# Designing a minibinder against an Asgard amidohydrolase-related protein

A hydrophobic patch bordered by charges poses a double problem: a binder must cover the nonpolar centre while accommodating the acids and bases at its rim. The site studied here, on an amidohydrolase-related domain-containing protein from the Asgard group, was a mostly helical surface of this kind. All structures and changes in binding described below were computed, not measured.

Target sequence: MTIDIHTHLGPDRMSARHVQRADVTEHASTLVEKMDEFGIKKAVLTPVAPYIPTEIYMEAANIHPDRLLAACSVMPRPISVAREQLESYADQGAVALVLEESMFYPEDPAVTTIVHVAVKKGLPVFFHSANISNGMLKLIDRVTETFPEGRFVLLHMGGLFGFPRTTSLIGRENLWLEISSTIIKLVESPLRVFLDAVAQDRGVRRLVFGSEHHTDYPHLLAALNMMSLNVETSRAIMHENAERILGV

Starting binder, 92 residues: HRRRRRDDDDDDDDEEDYEELDEQVDLFAEKFKKRHGDHYDREELKEFLKRAIKYFKKNPKSPSVKKLFKQFRREVREFLEEYDDDEDDDDD

Predicted complex (target, then binder):
Amino acid sequence: MTIDIHTHLGPDRMSARHVQRADVTEHASTLVEKMDEFGIKKAVLTPVAPYIPTEIYMEAANIHPDRLLAACSVMPRPISVAREQLESYADQGAVALVLEESMFYPEDPAVTTIVHVAVKKGLPVFFHSANISNGMLKLIDRVTETFPEGRFVLLHMGGLFGFPRTTSLIGRENLWLEISSTIIKLVESPLRVFLDAVAQDRGVRRLVFGSEHHTDYPHLLAALNMMSLNVETSRAIMHENAERILGV
Amino acid sequence: HRRRRRDDDDDDDDEEDYEELDEQVDLFAEKFKKRHGDHYDREELKEFLKRAIKYFKKNPKSPSVKKLFKQFRREVREFLEEYDDDEDDDDD
Repeated sequence: MTIDIHTHLGPDRMSARHVQRADVTEHASTLVEKMDEFGIKKAVLTPVAPYIPTEIYMEAANIHPDRLLAACSVMPRPISVAREQLESYADQGAVALVLEESMFYPEDPAVTTIVHVAVKKGLPVFFHSANISNGMLKLIDRVTETFPEGRFVLLHMGGLFGFPRTTSLIGRENLWLEISSTIIKLVESPLRVFLDAVAQDRGVRRLVFGSEHHTDYPHLLAALNMMSLNVETSRAIMHENAERILGV
Repeated sequence: HRRRRRDDDDDDDDEEDYEELDEQVDLFAEKFKKRHGDHYDREELKEFLKRAIKYFKKNPKSPSVKKLFKQFRREVREFLEEYDDDEDDDDD
């Protein structure tokens, strides 16, 4: 049994920003079919304000309510709008807040305020970074310590080239690293030995399964098999961490 | 677990190996980019490798981490040799 905490609609990973409301039913059904093929029980659709609207993914989740969940995404400024949107999406059943690094300055107090609202609503916070900056590392360091009851996920492990910067954060009780794209690139290259060293030193029990797009399901499963994980760690990555993150 | 040595105590028998890998960083990054195309920025890959080397040098000096550093160096060298062989085959 596997839970995917990070995916998008569309025929490929480059099409997510172009999915139209009229095509949501088709794309959601395709995703569920791929989930069935690869043994994925549930998937979280992760919008990215303003490019991938929350409402489109909430519609998809309503079409398949026992298979698909929707996160929400807001721009942190203006802060009064962001707070209102986040509270409304949480009341509508959003399962997480997604924050995209390119949409804010990590030092902006509005970001910490919105994270606090999410934590108070019981929502995990997903940080999306294609190549995590030092500012984002400092923000994540601060919020994981400030909100020990919060649950925080760094998407893509901080990006392939950002991953080595994240090693000081690995092992925090309320922080997980979601594996999409990055784990495949690490495991399928000489860079895997660095991952093995981090695993020896820090453990990999706080990794969490995510795809970015269902076309990666076979590649993700192959990469995880190549890591030779013990049963307990495999279970944690494949579904137990997601269950804790999502509260299910 | 690191009761016998502190992490910031340099081990002179490893310093030559780190210098050798540092010298290979530019070559690795260039050949890796040629093989995998525009998805891998050469300068970011160099920075990855430098941070990985720093991690090995600074973090636990246990026998298993030392073994992984030697394996990492070997894998980099094998990649460089494999890339050269592939280019020779493509000349035909």

The binder began with Phe48 of its second helix lying against the target's Leu160, Phe161, Pro164, Leu186, Leu191 and Phe194, flanked by contacts from its first and third helices. Each round was made from, and compared with, the best design so far, called the working design. Residues numbered below 100 belong to the binder, and those above 100 to the target.

## Round 1: Glu44Ile, Arg51Glu, Gln71Asp

These replacements were predicted to be advantageous and gave a new working design. In the second helix, Arg51 had sat beside the target's Arg165; Glu51 kept the packing against Pro164 and Arg165 without the like charge, plausibly relieving repulsion. Ile44 gave up a hydrogen bond to Asn131 but stayed on Phe161, and Asp71 stayed on Val193. Elsewhere, Glu75 gained a salt bridge to Arg192 and Tyr55 lost some packing. No single replacement could be credited.

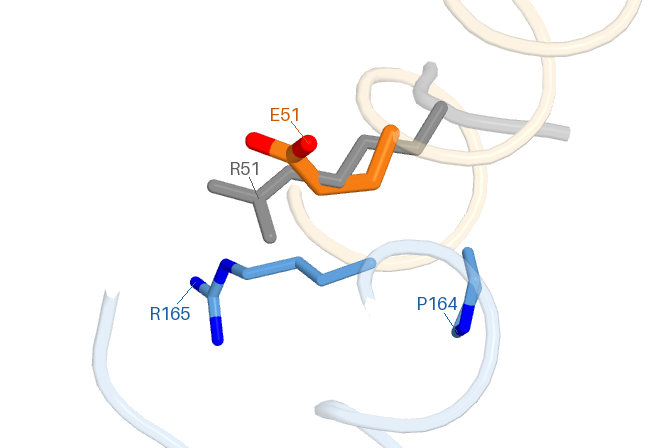
Arg51Glu beside the target's Pro164 and Arg165, with the old side chain gray, the new one orange and target residues blue. Throughout, dashed lines are the polar contacts of just the one model drawn; some don't hold up in repeat predictions, and the text doesn't count them.

## Round 2: Lys61Leu, Glu75Arg, Phe79Val

The prediction for this set was severely damaging, with no reliable binding pose. Arg75 put a positive charge where glutamate had paired with the target's Arg192, and Val79 shrank a side chain that had covered Pro190. Either could have hurt, whereas the loop residue Lys61 had only grazed Asp201.

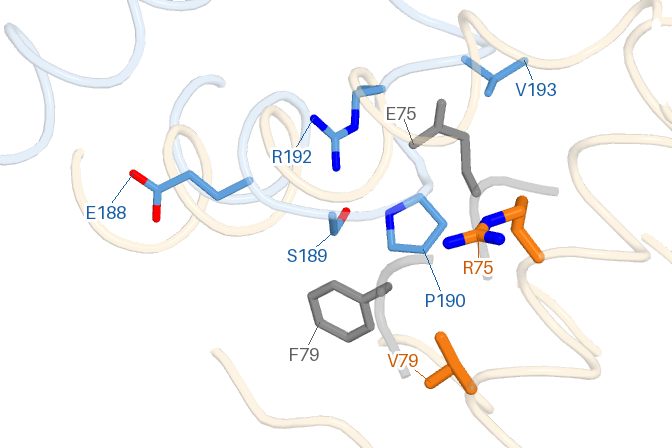
Glu75Arg and Phe79Val, laid onto the earlier pose, near the target's Pro190, Arg192 and Val193.

## Round 3: Phe32Trp, Glu51Asp, Asp91Asn

This combination was also predicted to be highly damaging, and the binder could not be placed with confidence. Phe32, in the first helix, had rested on the target's Leu160 and Ser189, where tryptophan may have been too bulky. Asp51 shortened the acid facing Arg165, while Asp91 had made no lasting contact.

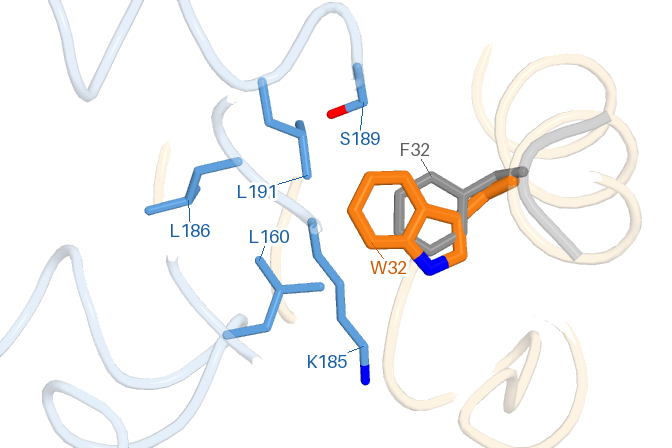
Phe32Trp, laid onto the earlier pose, near the target's Leu160, Ser189 and Leu191.

## Round 4: Phe72Asp, Val76Leu, Phe79Leu

Changing these third-helix residues was predicted to be very damaging and left the pose uncertain. All had packed against the target's Pro190, and Phe72 had also reached Phe194. The likeliest cost was putting a charged, water-seeking aspartate on that nonpolar surface, although the leucines may have contributed.

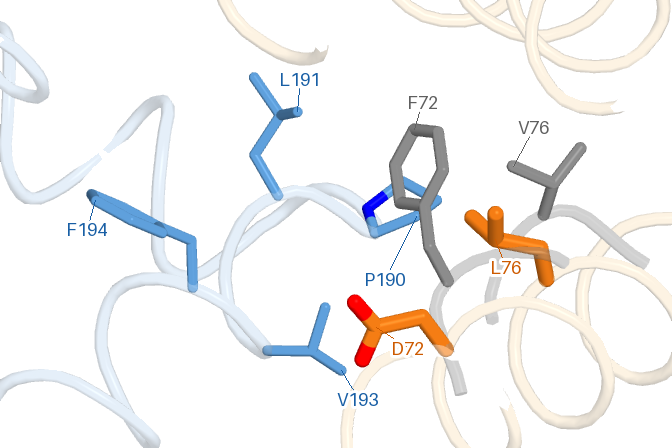
Phe72Asp and Val76Leu near the target's Pro190, Leu191, Val193 and Phe194.

## Round 5: Phe32Trp, Asn59Lys, Val76Ile

These replacements were predicted to be damaging, again without a dependable pose. Tryptophan once more enlarged the side chain on the target's Leu160 and Ser189, and Ile76 added bulk at Pro190. The loop residue Asn59 had only brushed Asp201 and Arg202. Crowding was a possible cause.

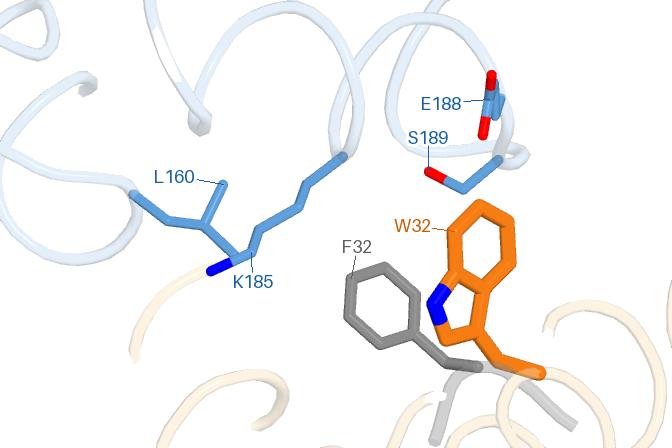
Phe32Trp near the target's Leu160, Lys185, Glu188 and Ser189.

## Round 6: Phe32Trp, Ile44Val, Leu68Tyr

The model predicted a damaging effect. Trp32 lost phenylalanine's hold on the target's Leu160 and Ser189, which suggested that the larger ring fitted poorly. Val44 still lay on Phe161, and Tyr68 packed against Val193 and Phe194, which leucine had scarcely reached. The working design stayed as it was.

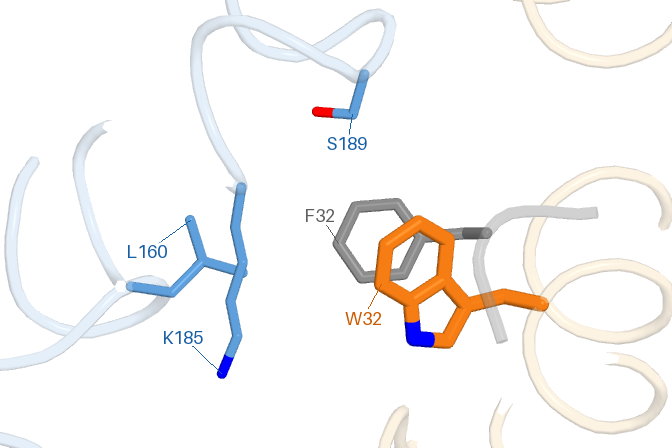
Phe32Trp near the target's Leu160, Lys185 and Ser189.

## Round 7: Ile44Asp, Lys54Glu, Leu68Tyr

This set was predicted to be tolerated, bringing no clear change, and was not kept. Even aspartate at position 44 stayed against the target's Phe161, so that position appeared permissive. Position 54 remained off the interface. Tyr68 again packed on Val193 and Phe194, while Glu75 lost its salt bridge to Arg192; gains and losses may have cancelled.

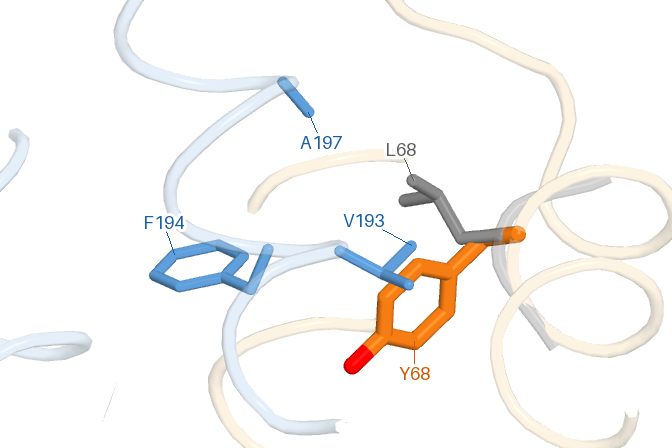
Leu68Tyr near the target's Val193, Phe194 and Ala197.

## Round 8: Leu45Ile, Glu51Asp, Asn59Lys

Together these were predicted to be advantageous, and all were carried forward. Asp51 kept its packing and formed a salt bridge with the target's Arg165. Ile45, like leucine, only skimmed Leu191, and Lys59 came near the like-charged Arg202. Leu68 gained packing on Ala197 and Phe69 on Phe194, while the Glu75 salt bridge was lost. The source of the gain was not isolated, but Asp51 and Lys59, both seen in damaging sets, were evidently acceptable here.

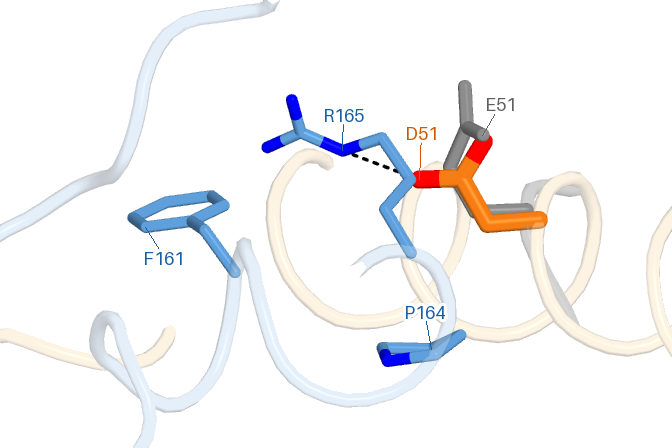
Glu51Asp near the target's Phe161, Pro164 and Arg165.

## Round 9: Leu68Tyr

On its own, this replacement was predicted to be severely damaging, and no convincing pose remained. Leu68, in the third helix, now rested on the target's Ala197 and may have left no room for a ring. Since tyrosine had been part of a tolerated set in round 7, its effect seemed to depend on the surrounding residues.

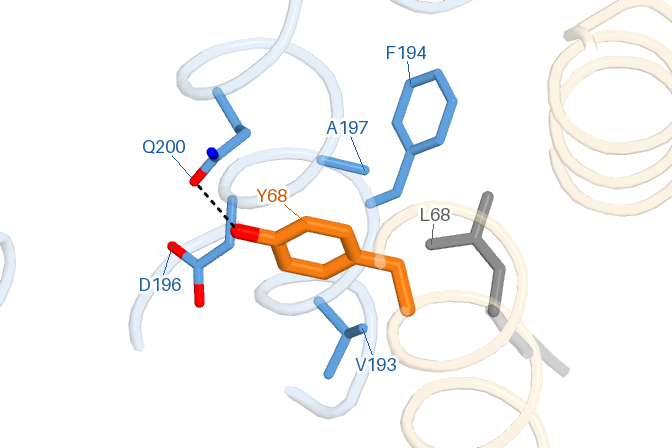
Leu68Tyr near the target's Val193, Phe194, Ala197 and Gln200.

## Round 10: Glu30Lys, Lys33Arg, Val65Met

A strongly damaging effect was predicted. None of the original residues had touched the target consistently, and of the new ones only Met65 did, faintly, near Ala197, Gln200 and Asp201. Yet Phe32 and Tyr40 lost Leu160, and His36 lost Lys185. The direct contacts did not explain the result; the first helix may have been displaced indirectly.

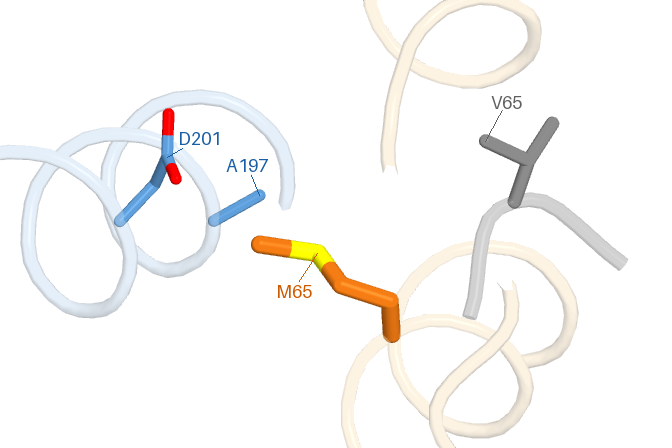
Val65Met near the target's Ala197 and Asp201, with the old binder laid onto the new pose.

## Round 11: Leu49Phe, Asp51Asn, Phe72Tyr

These replacements were predicted to be highly damaging. Phe49 lost leucine's packing on the target's Phe194, and neutral Asn51 lost the salt bridge to Arg165. Tyr72 left Pro190, Leu191 and Phe194 for Val193, perhaps because its hydroxyl was poorly suited to burial. Phe69 and Val76 also lost packing, so the disruption spread across the hydrophobic centre.

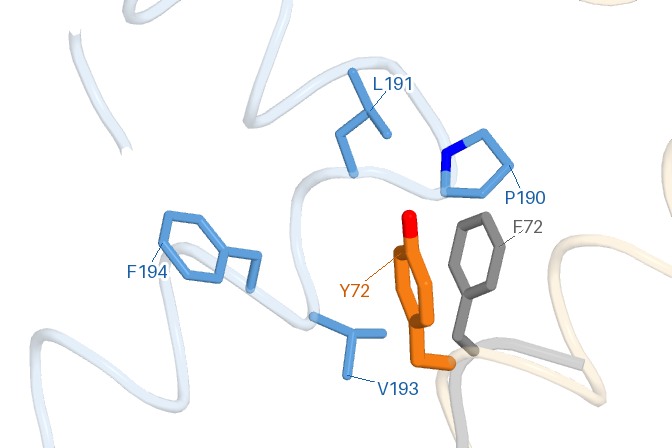
Phe72Tyr near the target's Pro190, Leu191, Val193 and Phe194.

## Round 12: His36Tyr

This single replacement was predicted to be advantageous and joined the working design. Tyr36, in the first helix, kept histidine's packing against the target's Lys185 and added a hydrogen bond to Glu188. The longer side chain probably suited this rim because its ring could lie along the lysine while its hydroxyl reached the acid.

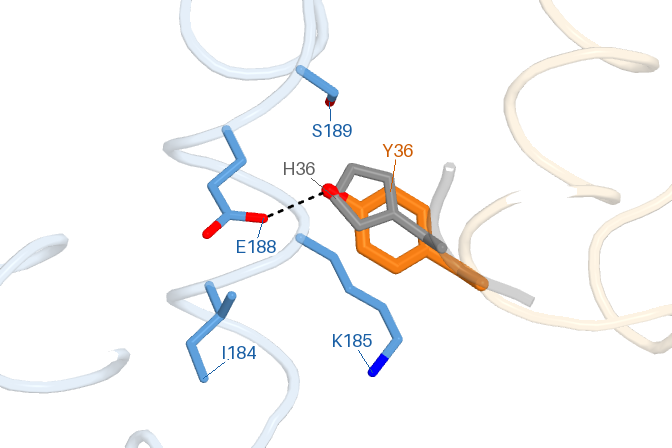
His36Tyr near the target's Lys185 and Glu188.

## Round 13: Asp51Glu

Restoring glutamate was predicted to be tolerated, with essentially no change, and Asp51 was retained. Glu51 packed on the target's Phe161 as well as Pro164 and Arg165, but lacked the salt bridge, and Ala52 lost Pro164. Either acid therefore seemed to serve, which argued against crediting the round 8 gain to that bridge alone.

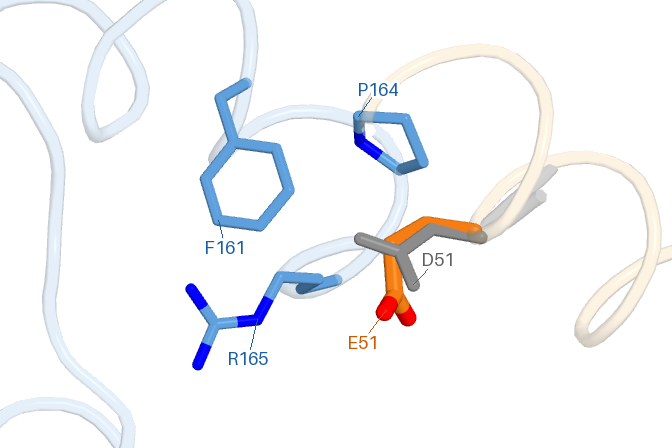
Asp51Glu near the target's Phe161, Pro164 and Arg165.

## Round 14: Phe28Met, Asp51Glu, Phe72Glu

This set was predicted to be severely damaging, with no trustworthy pose. Because Glu51 alone had been tolerated, suspicion fell on the lost phenylalanines. Both had covered the target's Pro190 and Leu191, and Phe72 had also covered Phe194. As in round 4, an acid at position 72 was probably costly to bury.

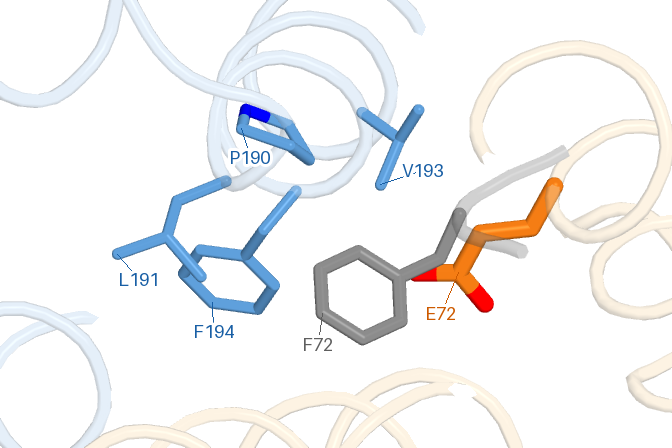
Phe72Glu near the target's Pro190, Leu191, Val193 and Phe194.

## Round 15: Phe32Met, Asp51Gln, Phe56Gly

The predicted effect was very damaging, and the binder shifted on the target. Met32 left Leu160, Ser189 and Leu191 for Lys185, Gln51 lost the salt bridge to Arg165, and Gly56 had no side chain to cover Ala197 and Val198. New salt bridges from Arg35 to Glu188 and Asp38 to Lys185 apparently could not offset these losses and the reduced packing of Phe48, Leu49 and Ala52.

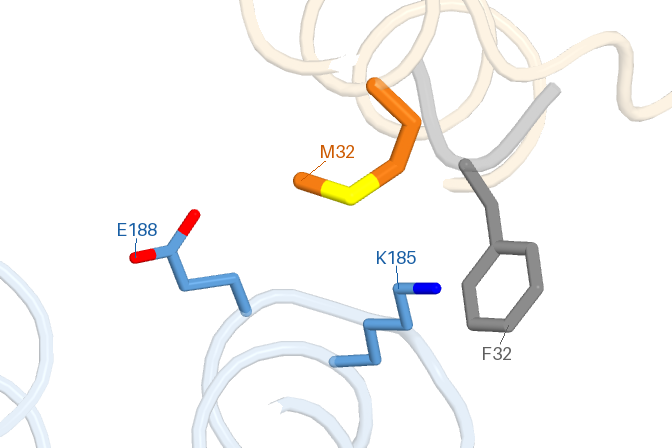
Phe32Met near the target's Lys185 and Glu188, with the old binder laid onto the new pose.

## Round 16: Phe32Leu, His39Tyr, Ser62Asp

These replacements were predicted to be strongly damaging. Leu32 kept the target's Leu191 but traded Leu160 and Ser189 for Pro190. In the loops, Tyr39 gained Leu160 and Lys185, and Asp62 lost serine's faint contact with Gln200. Tyr36 lost both Lys185 and Glu188, so Tyr39 may have displaced a useful neighbour.

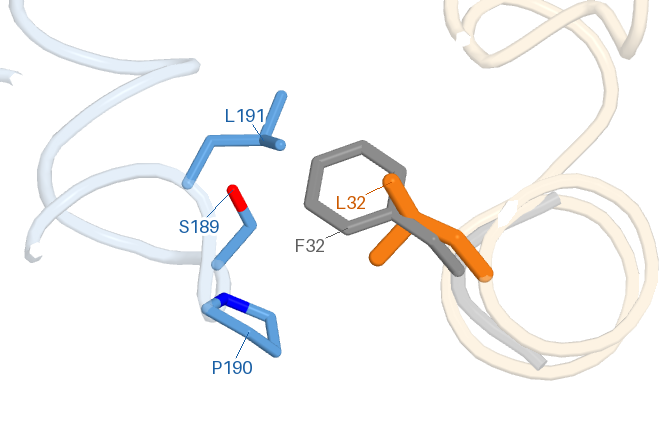
Phe32Leu near the target's Ser189, Pro190 and Leu191, with the old binder laid onto the new pose.

## The best design and what the target wants

The round 12 design was the best overall, with a confidently modelled interface and a large predicted advantage over the start. It carried His36Tyr, Glu44Ile, Leu45Ile, Arg51Asp, Asn59Lys and Gln71Asp.

Final binder: HRRRRRDDDDDDDDEEDYEELDEQVDLFAEKFKKRYGDHYDREIIKEFLKDAIKYFKKKPKSPSVKKLFKDFRREVREFLEEYDDDEDDDDD

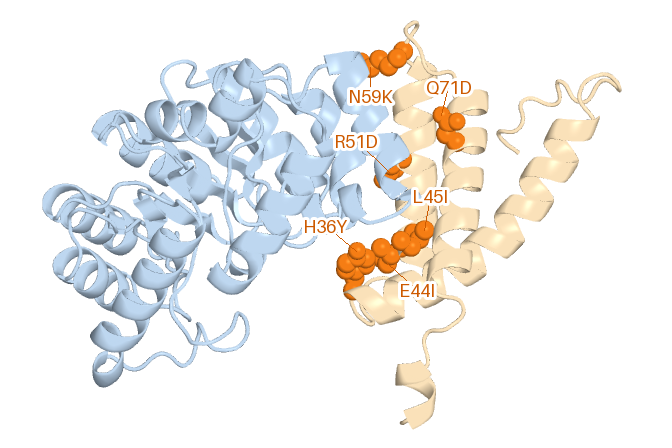
The final complex, with the target pale blue, the binder pale orange and side chains that differ from the start as orange spheres.

The predictions favored a closely fitted hydrophobic centre. The binder's Phe48, never varied, spanned the target from Leu160 to Phe194, supported by Leu49 on Phe194 and Phe56 on Ala197 and Val198. Phe28, Phe72, Val76 and Phe79 surrounded Pro190, and Phe32 covered Leu160, Ser189 and Leu191. Every variant altering Phe32 or Phe72 fared worse, though always alongside other replacements.

At the rim, the predictions favored complementary polar groups: tyrosine at binder position 36 for the target's Lys185 and Glu188, either acid at 51 facing Arg165, and probably glutamate at 75, which paired with Arg192 in the final model. Position 44 appeared flexible. They argued against charge or a hydroxyl at 72, a change of size or shape at 32, tyrosine at 68 once leucine rested on Ala197, and new rim contacts gained at the expense of central packing.